A methionine on one helix of small ribosomal subunit protein uS5, from Nitrososphaerota, offers a binder both a greasy side chain and a backbone open to hydrogen bonding. Around it, that helix and the neighboring strands make up the site for an 87-residue helical minibinder. The structures and outcomes here are all computed, so each verdict reflects a predicted interface and no measured affinity.

The target sequence is: MPDLKSEVVDVGIIQKMTANGQSTRFKAMVAVGDKNGWLGIGKGKSKQMRIAIEKATNQAFLNVNPIKLGCGSWECRCDEKHSVPFKVNGKGGSVRIEIIPAPRGLGLVAGGKIKRLLELAGLKDAWTTAKGSTNTMNSTSQAVLDCLKHTFSQG

The starting binder is: DRYRRMMLRREAQFFRVLKNGEDRNFRLFAESGDAEEFLEYIYEDYSEFFSEEEKREFRRLIEEAKRRGFTKELNRSVIRVLDRVLQ

Structure prediction before any mutation:
């Protein structure tokens, strides 16, 4: 198994009204990645935050996916695995994300939450565009994973 | 122990995400009573990574949470101790 890192990337609280009052549950999203081409994302819910995080972590390990890193930038064309090998698109719910190869040194041009996921996956340089309700982490994470899975499908 | 250190780092990151997230989420976590239990869990489960001084410091944070509640200042203190433990 690759040497993975595990990080909480989102938390939330779910409240529901029942016949006897409020029911409160915590949710967590955990990302696992090795900064070298592997990324997994999982979610968990529980009445205890600790358990929600643990459930999310277990799901993330089960959902680890490889990503094909490379250099697809016209300006660079090196043998380094610092970007995506070609432009990829992905979707999650209403969210649409495009990841475009970039030259070495540009860095990740992405919103903060998308940027963190790409960093865990090992992506160092890329342009991104995003449309839709990117404030929803569930849809955003799905779109990011979809993009990264396509690095193998289109290559 | 590399796996367990990774898990402790995950726990530390939770407090950062909570600090930087919506104030409503922080308030609900702090008011739930789950904060003290989570701190106790970290103290008990990850004690092998703490020095004796760090154990005393973390124990004080737990007692402060029980007495005064889980505040944003306390959250920052938890992050500082865990960062030191994880160096």
């Amino acid at each position: 198994m690759p040497d993975l890192k595990s990080e909480v990337v989102d938390v939330g609280i779910i409240q529901k009204m029942t016949a006897n009052g409020q029911s409160t549950r915590f949710k967590a999203m955990v990302a696992v990645g090795d900064k070298n081409g592997w990324l997994g994302i999982g979610k968990g819910k529980s009445k205890q935050m600790r358990i929600a995080i643990e459930k999310a972590t277990n799901q993330a390990f089960l959902n680890v996916n490889p990503i094909k890193l490379g250099c697809g930038s016209w300006e660079c064309r090196c043998d380094e695995k610092h970007s995506v090998p070609f432009k990829v698109n992905g979707k999650g719910g209403s969210v649409r994300i495009e990841i475009i190869p970039a030259p070495r040194g540009l860095g990740l041009v992405a919103g903060g939450k998308i940027k963190r996921l790409l960093e865990l996956a090992g992506l160092k340089d890329a342009w991104t565009t995003a449309k839709g309700s990117t404030n929803t982490m569930n849809s955003t994470s799905q779109a990011v994973l979809d993009c990264l899975k396509h690095t193998f499908s289109q290559g | 122990d590399r796996y367990r250190r990774m898990m402790l780092r995950r726990e530390a990151q939770f407090f950062r995400v909570l600090k930087n997230g919506e104030d409503r989420n922080f308030r609900l976590f702090a008011e739930s009573g789950d904060a003290e239990e989570f701190l106790e869990y970290i103290y008990e489960d990850y004690s092998e990574f703490f020095s004796e001084e760090e154990k005393r410091e973390f124990r004080r944070l737990i007692e402060e949470a029980k007495r005064r509640g889980f505040t944003k200042e306390l959250n920052r203190s938890v992050i500082r101790v865990l960062d030191r433990v994880l160096q």

The binder's first helix lies across the target's Ser6, Val8, Ile53 and Thr57, its second reaches Ile13 and Phe26, and its third meets Gln48, Met49 and Arg50. Each round makes swaps in the binder and compares the result with the parent, the best design so far.

What does p.Asp34Glu do in the third helix? Predicted binding is essentially unchanged. Like aspartate, the longer glutamate rests against the target's Phe26 and Gln48 and hydrogen bonds to the backbone of Met49, although the binder's Phe29 loses touch with Phe26. Either acid seems able to do this job, and the parent keeps Asp34.

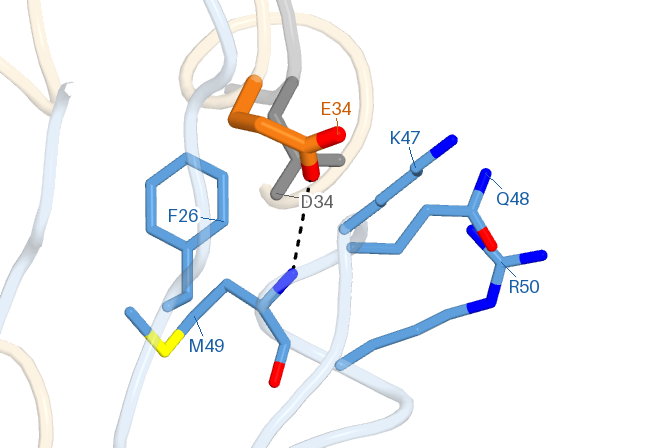
The p.Asp34Glu swap beside target Phe26, Gln48 and Met49, with the old side chain in gray, the new one in orange and target residues in blue. Only one of the repeated predictions is pictured each time, with dashes for its possible hydrogen bonds; the description keeps to bonds found in a majority of the models.

How do p.Tyr3Trp and p.Arg24Leu fare together? The pair ranks worse and is dropped. In the parent, Tyr3 leans on the target's Phe61, while Arg24 only grazes Ile13 and Gln15. The variant cannot be placed reliably on the target, so there is no telling whether the bigger ring or the lost charge is responsible.

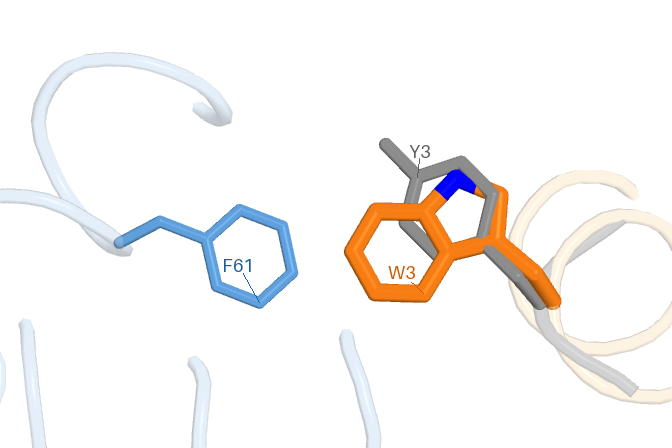
The p.Tyr3Trp swap next to target Phe61.

What about p.Val17Ile, which adds a single carbon? It makes a far poorer predicted binder. Val17, on the first helix, sits against the target's strand residues Val8, Asp10 and Val11. With isoleucine there is no dependable bound structure to inspect, but one reading is that the strand leaves little spare room. Valine stays.

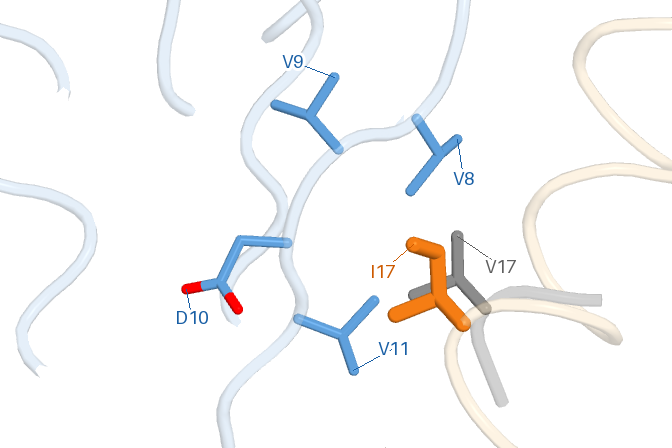
The p.Val17Ile swap against target Val8, Val9, Asp10 and Val11.

Where do p.Gln13Asp and p.Tyr41Trp lead? Predicted binding is reduced, the binder's placement becomes uncertain, and neither swap is kept. The parent's Gln13 brushes the target's Glu7 and Val8, and its Tyr41 lies against Arg50. An aspartate could be repelled by Glu7, or a tryptophan could fit awkwardly on Arg50, but this round cannot separate the two.

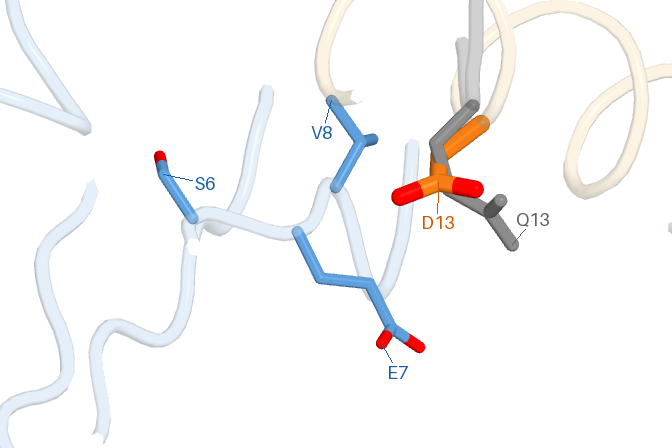
The p.Gln13Asp swap near target Ser6, Glu7 and Val8.

What happens with p.Arg2Leu and p.Asn25Asp? The combination is computed to be strongly unfavorable. Arg2 forms a salt bridge with the target's Asp3, which leucine cannot do. Asn25, on the second helix, hovers at the edge of the target's Val11, Gly12 and Ile13, where a new charge might be poorly solvated. Both explanations are guesses, since the variant has no trustworthy pose, and the parent stands.

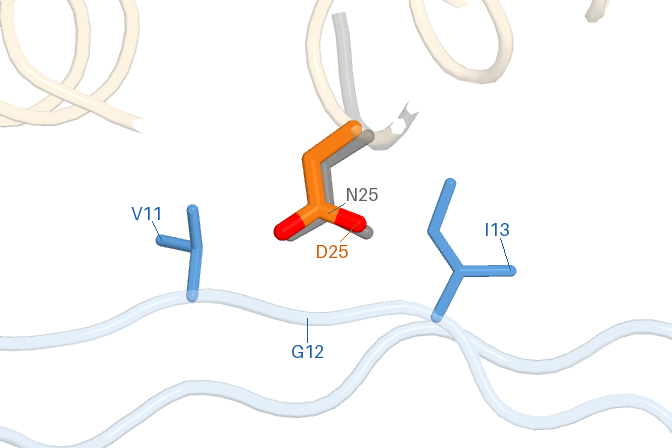
The p.Asn25Asp swap near target Val11, Gly12 and Ile13.

And p.Gln13Glu with p.Asn25His? This design ranks far worse, again without a settled position on the target. Both original amides make only glancing contact. The swaps bring an acid near the target's Glu7 and a ring near Gly12, so repulsion or crowding could be involved. Both are set aside.

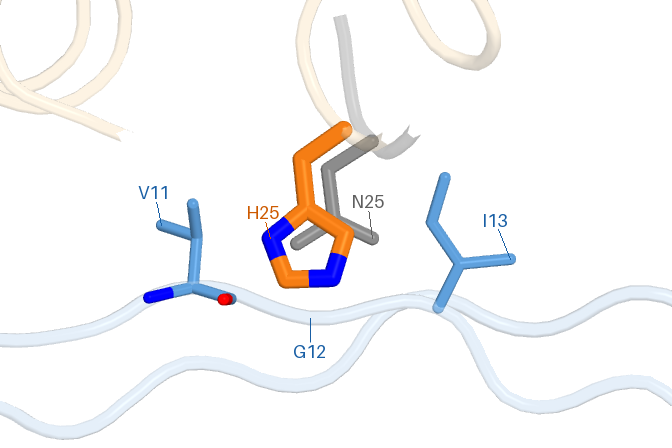
The p.Asn25His swap alongside target Val11, Gly12 and Ile13.

What does p.Leu28Ala do in the second helix? The result is a far better predicted binder. Leucine lies against the target's Ile13 and Gln15, whereas alanine keeps Ile13 and trades Gln15 for Phe26. Elsewhere, the binder's Asn25 gains contact with Gly12 and its Arg10 with Glu7, while its Asp34 moves off Phe26. The smaller side chain plausibly lets the helix settle closer to the strands, with a methyl group enough for this hydrophobic spot. The Ala28 design becomes the parent.

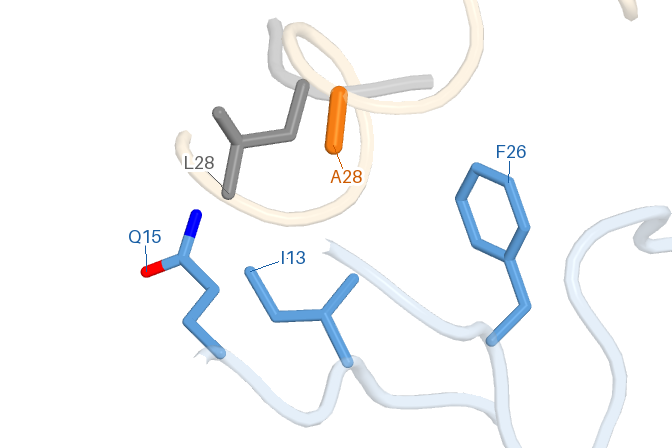
The p.Leu28Ala swap among target Ile13, Gln15 and Phe26.

How does p.Arg10Leu play out in the first helix? Predicted binding is reduced. Arg10 lies along the target's Ser6, Glu7 and Ile53, forms a salt bridge with Glu54 and hydrogen bonds to Thr57. Leucine still touches Ser6, Glu7 and Thr57 and picks up Val8 and Val30, but it gives up Ile53 and both polar bonds. Nearby contacts shift too, with the binder's Phe14 leaving Val8. The new hydrophobic packing apparently fails to repay what is lost, so arginine remains.

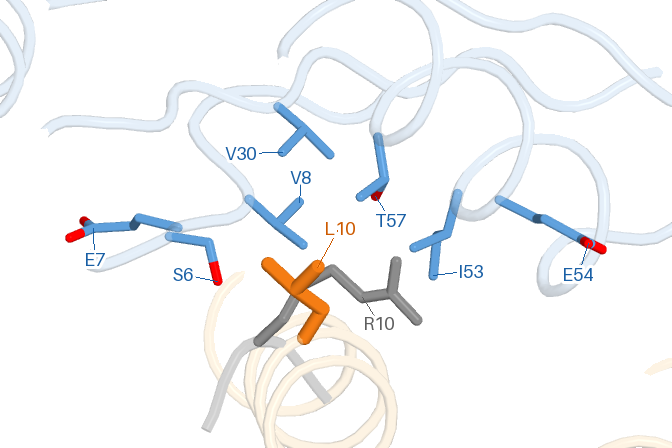
The p.Arg10Leu swap with target Ser6, Glu7, Val8, Val30, Ile53, Glu54 and Thr57.

What is the effect of p.Tyr46Glu? It is computed to be highly unfavorable and is discarded. Tyr46, on the third helix, makes no consistent contact with the target, and the variant yields no reliable complex, so the contacts do not explain the result. The ring may help hold the binder's own helices in place.

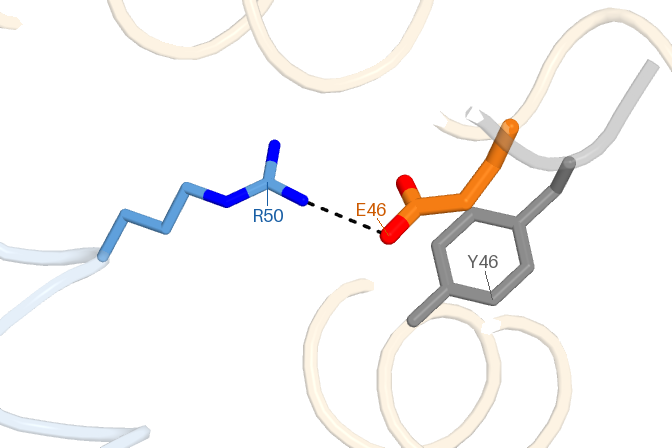
The p.Tyr46Glu swap, shown with target Arg50.

What comes of reversing a charge with p.Glu31Arg? The variant ranks about level with the parent. Neither side chain engages the target in a sustained way from this second-helix position, which probably explains why the charge matters so little. Glu31 is retained.

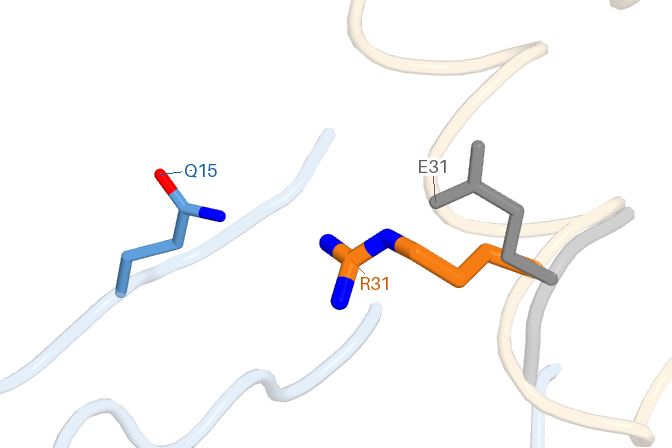
The p.Glu31Arg swap, shown with target Gln15.

How about p.Asp34Gly? Predicted binding is sharply reduced. Aspartate touches the target's Gln48 and hydrogen bonds to the Met49 backbone, while glycine does neither and merely skims Phe26. The binder's Phe29 picks up Val11 and Gly12, but its Arg10 loses the salt bridge to Glu54. Since glutamate was tolerated here, the likely requirement is a carboxylate that can accept the backbone hydrogen bond. The parent holds on to Asp34.

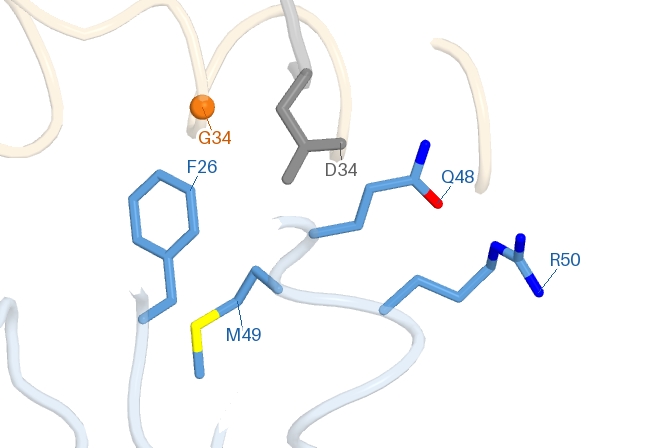
The p.Asp34Gly swap beside target Phe26, Gln48, Met49 and Arg50.

What do p.Glu11Asp and p.Asn25Gln do as a pair? They give a poorer predicted binder, and the parent is kept. Either acid at binder position 11 only just reaches the target's Ile53. At position 25, glutamine exchanges asparagine's contact with the target's Gly12 for a hydrogen bond to the Val11 backbone. A new hydrogen bond is evidently no guarantee of a better rank, though neither swap can be singled out.

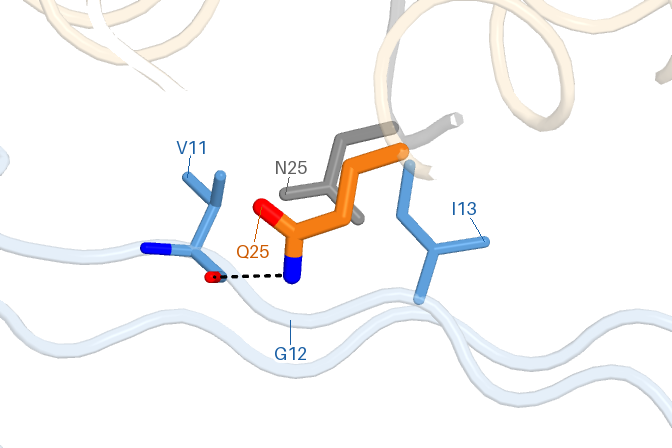
The p.Asn25Gln swap beside target Val11, Gly12 and Ile13.

How does the binder respond to p.Gln13Ile and p.Asp34His? It ranks far worse, with no convincing bound arrangement, and both swaps are left behind. The parent's Gln13 rests on the target's Glu7, and isoleucine would put a branched, nonpolar group beside that acid. Histidine removes the carboxylate that bonds to the target's Met49. That fits the glycine result, but the blame may be shared.

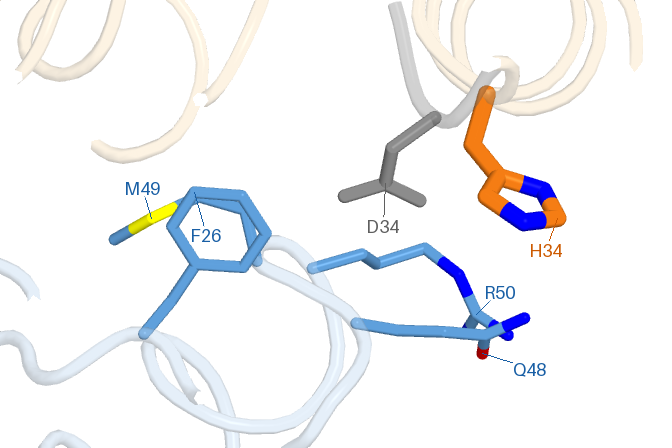
The p.Asp34His swap, laid onto the parent's pose, with target Phe26, Gln48, Met49 and Arg50.

What if p.Glu11Asp is paired with p.Lys72Arg? Predicted binding is improved. Asp11 brushes the target's Ile53 just as glutamate does, and position 72, on the fifth helix, has no lasting target contact with either residue. The contacts offer no explanation, and neither swap is tested alone, so the credit belongs to the pair. Both are carried into the new parent.

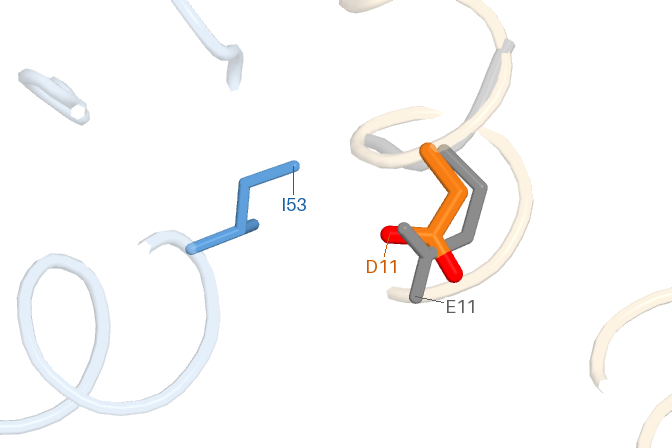
The p.Glu11Asp swap near target Ile53.

What does p.Met7Leu change? Predicted binding stays about the same. Met7, on the first helix, reaches the target's Thr57, while the shorter leucine makes no regular contact. That suggests this particular touch contributes little. Methionine stays.

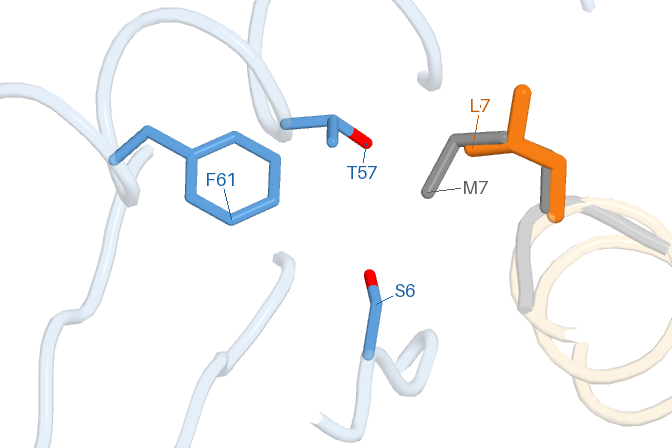
The p.Met7Leu swap near target Ser6, Thr57 and Phe61.

What follows from p.Arg10Gln and p.Gln13Leu? Together they are computed to be very unfavorable, and the variant cannot be positioned with confidence. Glutamine lacks the charge that Arg10 pairs with the target's Glu54, and leucine replaces a polar residue on the fringe of Glu7 and Val8. Losing the salt bridge is a plausible cause, in line with p.Arg10Leu, but the second swap clouds the comparison. Neither is adopted.

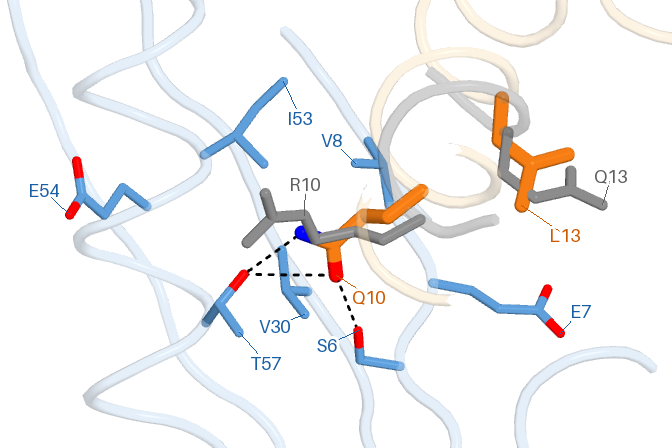
The p.Arg10Gln and p.Gln13Leu swaps with target Ser6, Glu7, Val8, Ile53, Glu54 and Thr57.

The best design overall carries p.Leu28Ala, p.Glu11Asp and p.Lys72Arg. It ranks far better than the starting binder, and its interface is predicted with confidence.

Its sequence is: DRYRRMMLRRDAQFFRVLKNGEDRNFRAFAESGDAEEFLEYIYEDYSEFFSEEEKREFRRLIEEAKRRGFTRELNRSVIRVLDRVLQ

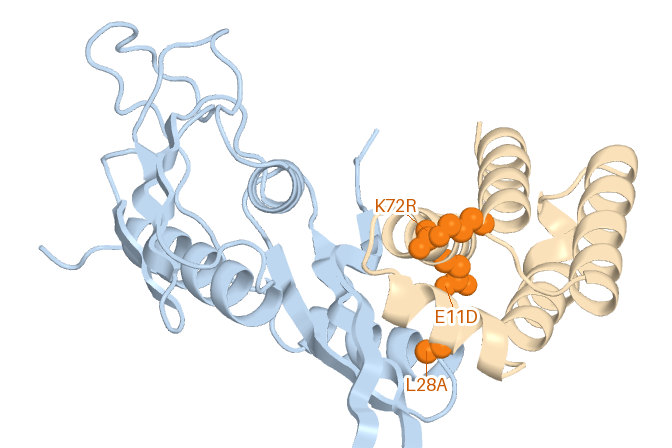
The final complex, with the target in pale blue, the binder in pale orange and the side chains that differ from the start as orange spheres.

For this target, the predictions favor a hydrophobic center with polar anchors on either side. The binder's Phe14, Phe29 and Phe38 cover the target's Val8, Val11, Met49 and Ile53 between them, though those rings were never varied. Against the strands, small nonpolar side chains do best: valine at binder position 17, and alanine at 28, facing the target's Ile13 and Phe26. The anchors are an arginine at binder position 10, reaching the target's Glu54 and Thr57, and an acid at 34, bonding to the Met49 backbone.

The predictions argue against extra bulk at binder positions 17 and 28, against removing either anchor, and against turning Tyr46 into an acid. They also lean toward keeping the binder's Gln13 and Asn25, although those were only ever changed alongside other swaps.